Interviewer: The target is the molybdopterin synthase sulfur carrier subunit from an Omnitrophica bacterium: MMKTIRIQYFARLREDRGQSEEEWSTDCRSVKELYAQLQAAHGLSLAPASVRPAVNGAYTTWETELNDRDEVVFIPPVAGG

The starting antibody Fv is: VH: QVQLVQSGAELKKPGSSVKVSCKASGYTGTEYSINWVKQAPGQGLEWIGRILVEIGLTHYNQDFKDKATLTVDKSTNTAYMELSSLRSEDTAVYYCARQDETGMPDWGQGTLVTVSS VL: DIQMTQSPSTLSASVGDRVTITCKASENVQSYLSWYQQKPGKAPKLLIYGASSLHTGVPSRFSGSGSGTDFTLTISSLQPDDFATYYCGQGKRIPVTFGQGTKVEVK

Predicted starting complex, target first:
Amino acid sequence: MMKTIRIQYFARLREDRGQSEEEWSTDCRSVKELYAQLQAAHGLSLAPASVRPAVNGAYTTWETELNDRDEVVFIPPVAGG
Amino acid sequence: QVQLVQSGAELKKPGSSVKVSCKASGYTGTEYSINWVKQAPGQGLEWIGRILVEIGLTHYNQDFKDKATLTVDKSTNTAYMELSSLRSEDTAVYYCARQDETGMPDWGQGTLVTVSS
Amino acid sequence: DIQMTQSPSTLSASVGDRVTITCKASENVQSYLSWYQQKPGKAPKLLIYGASSLHTGVPSRFSGSGSGTDFTLTISSLQPDDFATYYCGQGKRIPVTFGQGTKVEVK
Repeated sequence: MMKTIRIQYFARLREDRGQSEEEWSTDCRSVKELYAQLQAAHGLSLAPASVRPAVNGAYTTWETELNDRDEVVFIPPVAGG
Repeated sequence: QVQLVQSGAELKKPGSSVKVSCKASGYTGTEYSINWVKQAPGQGLEWIGRILVEIGLTHYNQDFKDKATLTVDKSTNTAYMELSSLRSEDTAVYYCARQDETGMPDWGQGTLVTVSS
Repeated sequence: DIQMTQSPSTLSASVGDRVTITCKASENVQSYLSWYQQKPGKAPKLLIYGASSLHTGVPSRFSGSGSGTDFTLTISSLQPDDFATYYCGQGKRIPVTFGQGTKVEVK
């Protein structure tokens, strides 16, 4: 089933994407699949191991299933400034 | 261990506002969220919203979107909830609770807000 | 919003009894279901998360089961400390929602 996900980018990932947020239509089931799709589409530089995912304001696992209109943020390592 | 300490009870008049604090200690870092939960006298639990401490991102129950404002001061590990335009039905105990992958394992002691004319 | 319905609302029991509380979700919440215990004047305390995982420090007489829409909290042999109100809560979707509570009281 196609979903619309609101994605927020932070720090390095924001730089990689060139913008802070976007709406993304996808049939991905998991957060992990979503990140892989975004990585391929936008050239995101960080491996999943370097990033913490959060869905709707709660840190979650890469295996978490996505729901339509979820807000997903990917939080990279704390930048030095 | 992890402790959440909330500010003291408040007695307020209708139409005023109140800001409740929730100070976290025993954490290493900022990788958590703080939920706020309302419990009216003799009633159950109602989720207000939560704030992702690291980046200040908020999510609200639509029923509270025009009532509650959540903020965080990362430097003091203190979350805040401000309730505006207080009415008698806002009388309740308000809890903060830390969110992690298991749900809400750590809760503050609660803050009674009483709204009376 | 996902509605959570607990049964029963009130339950009278004696020490040593096996107590069973159910929680029904209006939509599939998978295993994103937690159980909380609350005593008068105190904050809720997490007992069970992920439908069946026991939170640290919680006695093994507490157990949780179920997935999807139907969930059960069981206390295998009720102790004096277990007279309290119990809430289920789902974390799959916002708003986070709780059951109305089940008060377990002395018979």

Designer: Every structure and outcome here is computed, and none is confirmed by experiment.

Interviewer: Numbering each chain sequentially, with H: for heavy, L: for light and no prefix for the target, the first variant is L:K92V. This CDR-L3 lysine only grazes N67. Is the mutation likely to make the binder stickier?

Designer: Yes, likely stickier, and it becomes the parent sequence. The backbone of L:V92 hydrogen-bonds to N56, and L:Y32 gains a hydrogen bond to T64. A short, branched side chain may help the loop settle against N56.

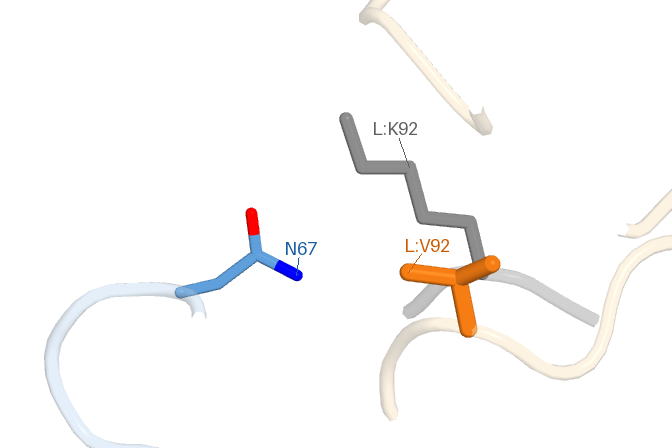
L:K92V near target N67, with the old side chain gray, the new one orange and target residues blue. In every panel, a dashed line is a polar contact in that particular model; some don't hold up in repeat predictions, and the text doesn't count them.

Interviewer: H:T30 in CDR-H1 brushes Y59, and L:I94 in CDR-L3 rests on N56. How does H:T30S/L:I94T look for binding?

Designer: Poor; predicted binding deteriorates. L:T94 still meets N56, but H:S30 has no lasting target contact. Both mutations remove nonpolar surface, which may thin the packing, though I can't separate their effects.

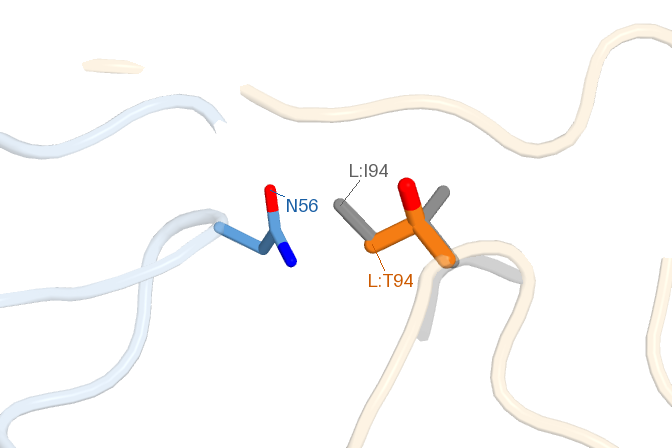
L:I94T with target N56.

Interviewer: H:S33 in CDR-H1 hydrogen-bonds to the G57 backbone, and H:E101 in CDR-H3 lies against T60. Your verdict on H:S33F/H:E101R: tighter, looser or the same?

Designer: Much looser in the prediction, with no reliable placement of the antibody. Phenylalanine cannot make the serine's hydrogen bond and may crowd G57, while arginine brings positive charge near R52. Either could be responsible.

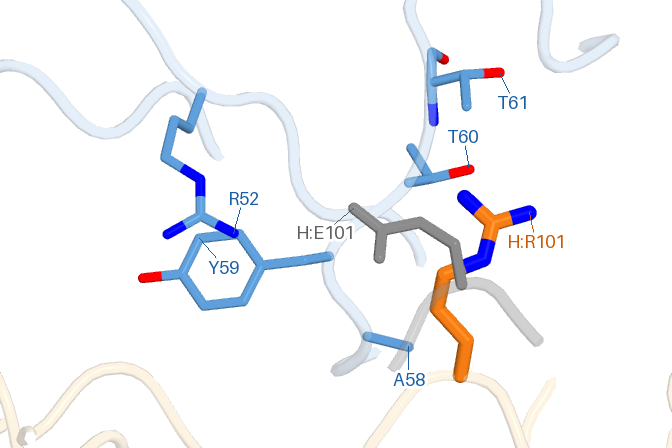
H:E101R with target R52, A58, Y59, T60 and T61.

Interviewer: What does L:Y32S do to the strength of the complex? That CDR-L1 tyrosine hydrogen-bonds to T64.

Designer: Nothing notable is predicted, so the parent sequence stays. The serine makes no sustained contact, but L:Q30 gains a hydrogen bond to N67. The T64 bond seems dispensable, or is compensated.

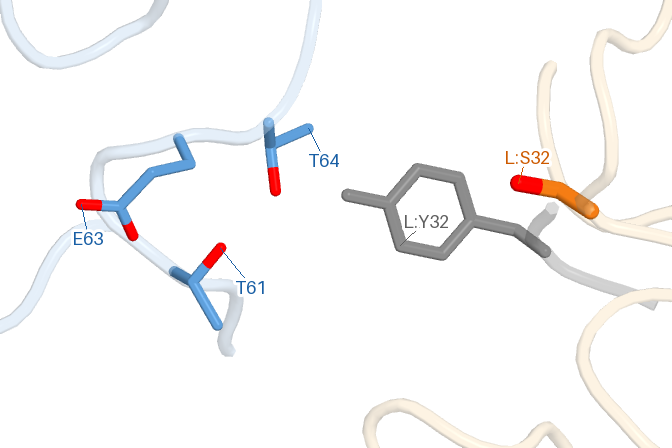
L:Y32S with target T61, E63 and T64.

Interviewer: H:E101 sits against T60, and L:Q30 in CDR-L1 against E65. Is H:E101P/L:Q30L likely to make the binder stickier?

Designer: No, likely less sticky. L:L30 keeps the E65 contact, but the proline only skims Y59, and L:Y32 loses its bond to T64. Both new side chains are nonpolar and face polar surroundings, and proline also constrains the backbone, so either may contribute.

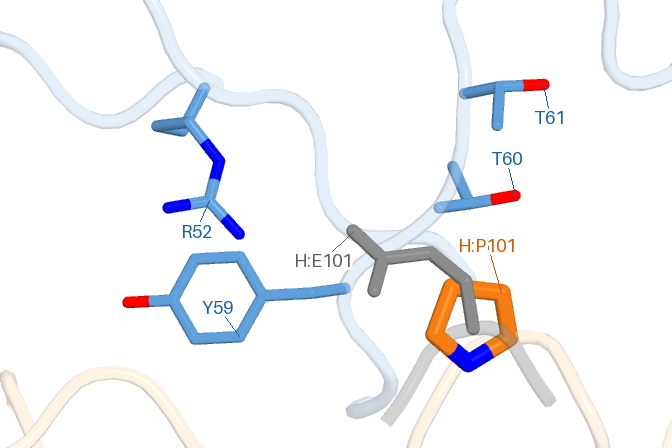
H:E101P with target R52, Y59, T60 and T61.

Interviewer: H:P105, late in CDR-H3, has no regular contact with the target. How does H:P105E look?

Designer: Promising: predicted binding improves, and this is the new parent sequence. The glutamate stays off the target too, but other contacts shift. H:L52 trades I75 for A54, H:H59 meets G57, H:E101 meets Y59, and H:Q99 eases away from A58. The effect looks indirect, perhaps because removing proline lets the loop rearrange.

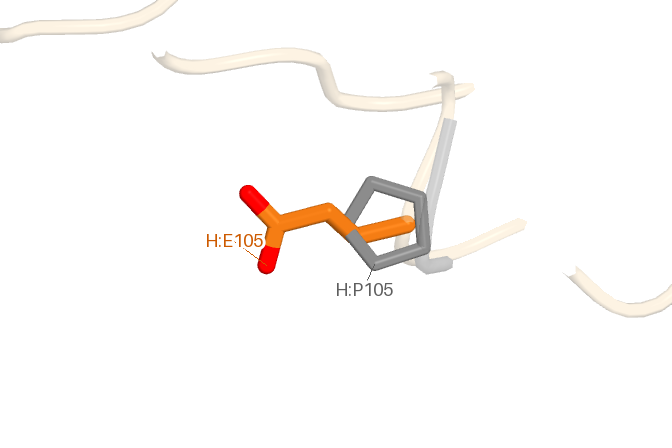
H:P105E, with no target residue close enough to draw.

Interviewer: H:L52 in CDR-H2 nestles against A54, G57 and Y59. Is H:L52R tighter, looser or the same?

Designer: Far looser, as modelled, and the complex has no dependable arrangement. Leucine suits this largely nonpolar patch, where a long, charged arginine probably finds neither room nor a partner.

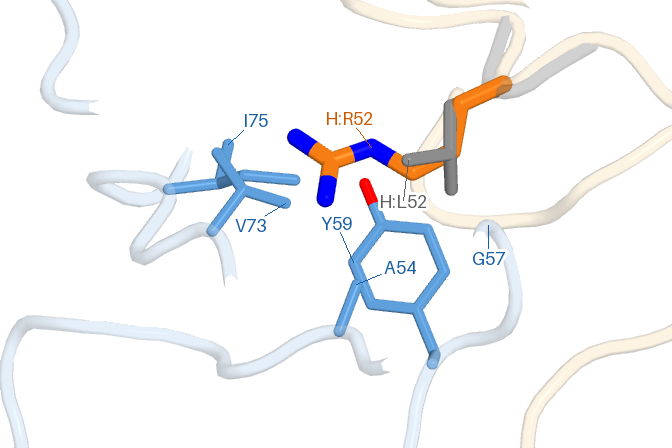
H:L52R laid onto the earlier design's pose, with target A54, G57, Y59, V73 and I75.

Interviewer: H:Y32 in CDR-H1 makes only glancing contact with Y59. What does H:Y32L do to the complex?

Designer: It greatly weakens the predicted complex. Leucine grazes Y59 just as the tyrosine does, so that contact doesn't explain it. Elsewhere, some contacts form, but H:L52 loses A54, H:I55 loses V73 and H:E101 loses Y59. The ring may support the neighboring loops.

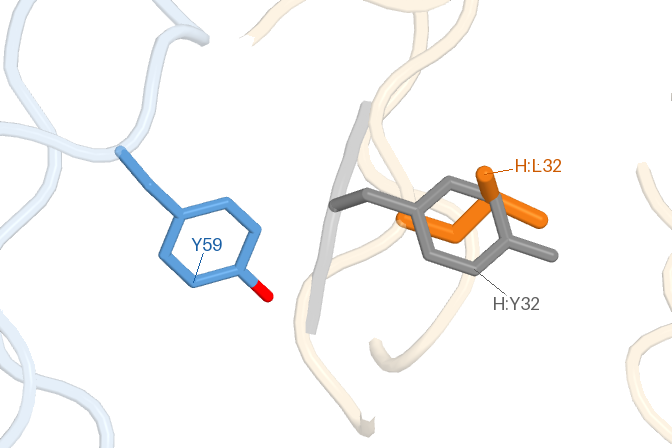
H:Y32L with target Y59.

Interviewer: H:D100 in CDR-H3 also just brushes Y59. Is H:D100S likely to make the binder stickier?

Designer: No, likely unchanged, and it isn't kept. Serine touches Y59 just as lightly, which suggests that this parent sequence doesn't need the charge there.

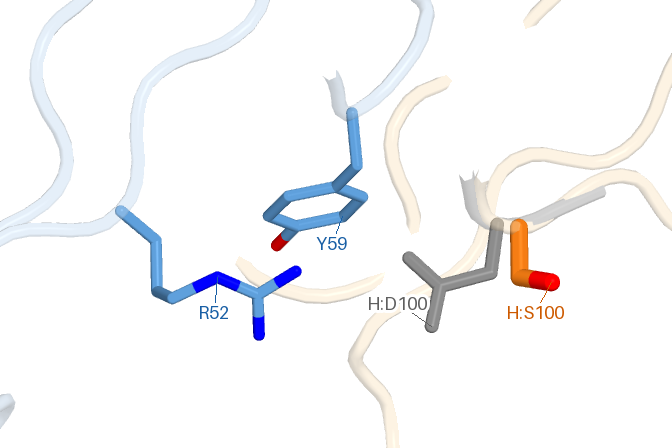
H:D100S with target R52 and Y59.

Interviewer: H:E54 in CDR-H2 leans on V78, and L:Y32 now only skims T64 and E65. How does H:E54Q/L:Y32S look?

Designer: Promising: computed binding improves, and both mutations enter the parent sequence. H:Q54 lies against I75 and V78 and hydrogen-bonds to the P76 backbone, while L:S32 sits clear of the target. An uncharged amide should suit those nonpolar neighbors, and it can donate a hydrogen bond where glutamate cannot. L:Y32S alone is neutral in an earlier parent sequence, so H:E54Q is the likelier cause.

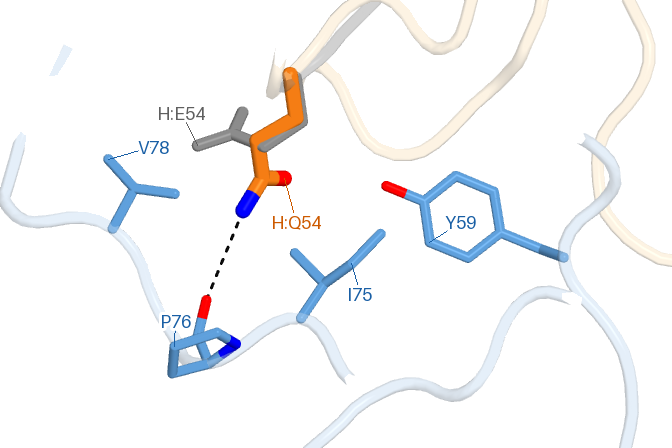
H:E54Q with target Y59, I75, P76 and V78.

Interviewer: H:E31 in CDR-H1 forms a salt bridge with R52 and rests on Y59, which H:Y32 grazes. Your verdict on H:E31V/H:Y32P?

Designer: Predicted to be looser. The valine drops out of contact, although the proline settles against Y59 and H:D100 pairs with R52. H:R50 loses its hydrogen bond to the G57 backbone, H:L52 loses A54 and H:L57 loses Q8. Removing either the acid or the ring could account for the decline.

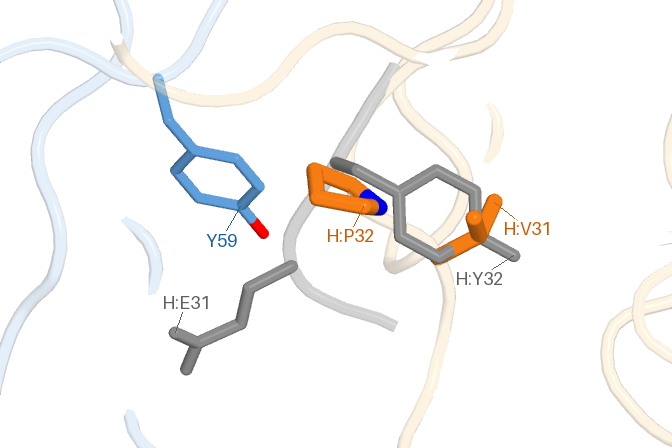
H:E31V/H:Y32P with target Y59, the old binder laid onto the new pose.

Interviewer: H:Q99 in CDR-H3 lightly touches A58, and L:V92 has its backbone bond to N56. What does H:Q99D/L:V92K do to the complex?

Designer: It weakens the modelled complex. Aspartate still only grazes A58, while the restored lysine bonds to the E65 backbone in place of N56. That fits the earlier preference for valine, but the aspartate may also carry a cost.

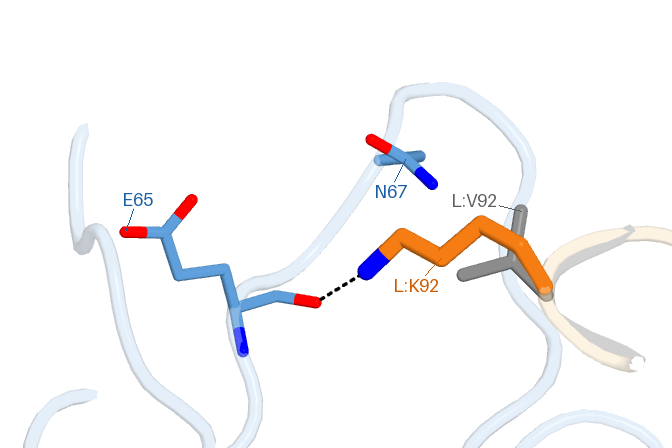
L:V92K with target E65 and N67.

Interviewer: Is H:Q99L, replacing that same glutamine at the edge of A58, likely to make the binder stickier?

Designer: No, likely far less sticky. Leucine makes fuller contact with A58, yet H:L52 loses A54. Glutamine's length and polarity may help hold the loops in position, so an added hydrophobic contact need not be a gain.

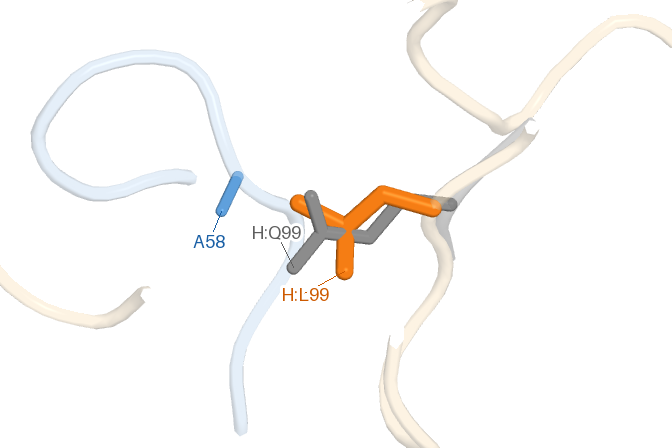
H:Q99L with target A58.

Interviewer: H:D100 skims Y59, and L:I94 lies against N56. How does H:D100M/L:I94E look?

Designer: Very poor; predicted binding deteriorates sharply. Both new residues keep those contacts, and H:Q54 gains a bond to Y59, but H:R50 loses its bond to G57 and H:L52 leaves A54 and G57. I suspect the charge placed against N56, since H:D100 tolerates serine, but the bulkier methionine isn't cleared.

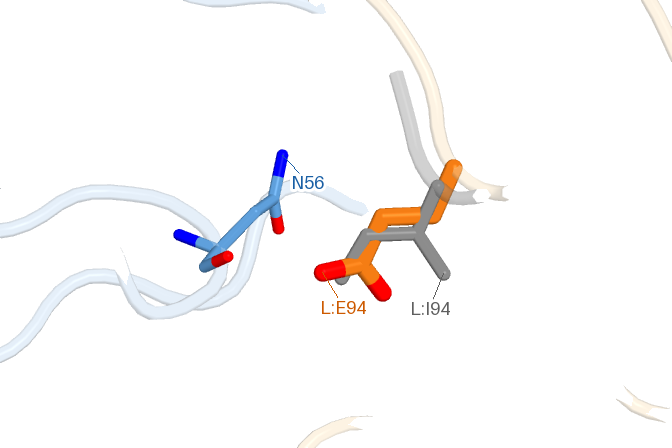
L:I94E with target N56.

Interviewer: H:E101 now forms a salt bridge with R52 and rests against Y59 and T60. Is H:E101N tighter, looser or the same?

Designer: About the same in the prediction, so it isn't carried forward. Asparagine only brushes R52, Y59, T60 and T61, but H:D100 takes up a salt bridge with R52. The neighboring acid seems able to stand in.

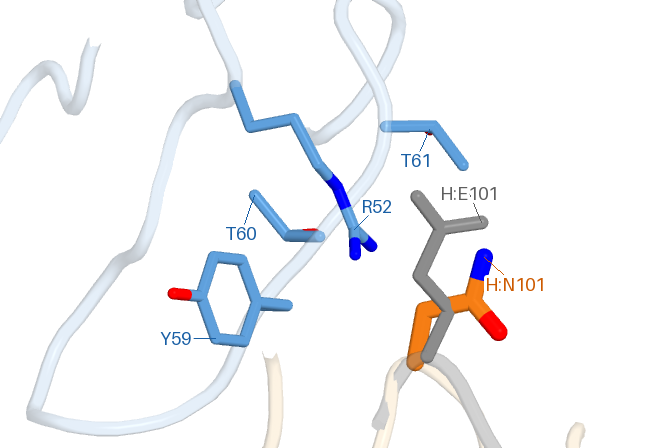
H:E101N with target R52, Y59, T60 and T61.

Interviewer: Which design comes out best?

Designer: The one carrying H:E54Q/H:P105E/L:Y32S/L:K92V. It is predicted to bind far better than the start, with a confidently modelled interface: VH: QVQLVQSGAELKKPGSSVKVSCKASGYTGTEYSINWVKQAPGQGLEWIGRILVQIGLTHYNQDFKDKATLTVDKSTNTAYMELSSLRSEDTAVYYCARQDETGMEDWGQGTLVTVSS VL: DIQMTQSPSTLSASVGDRVTITCKASENVQSSLSWYQQKPGKAPKLLIYGASSLHTGVPSRFSGSGSGTDFTLTISSLQPDDFATYYCGQGVRIPVTFGQGTKVEVK

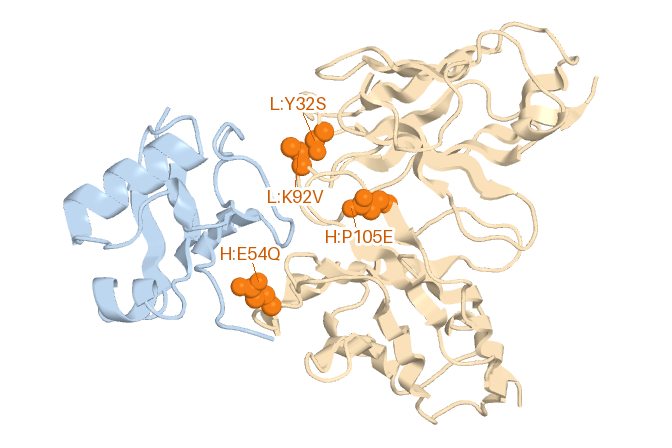
The whole final complex, with the target pale blue, the binder pale orange and side chains that differ from the start as orange spheres.

Interviewer: What does this target want from a binder?

Designer: The predictions favor a close fit around the loop from N56 to Y59. H:R50 hydrogen-bonds to its backbone, H:H59 lies against it while bonding to E71, and L:V92 and L:I94 meet N56, where branched, nonpolar side chains fare best among those tried.

The neighboring surface suits the aliphatic residues of CDR-H2: H:L52 on A54, G57 and Y59, H:I55 on F10, V73 and I75, and H:L57 on Q8 and V73. Beside them, the predictions favor a neutral hydrogen-bond donor at H:54 for the P76 backbone. R52 is met by acids at H:31 and H:101, and H:D100 can apparently cover for the latter.

They also favor keeping H:Y32 and H:Q99 despite their slight contacts, and glutamate over proline at H:105. The clearest things to avoid are arginine at H:52 and leucine at H:32 or H:99. Bulk at H:33, positive charge at H:101 and an acid at L:94 are suspect too, though each appears only alongside another mutation.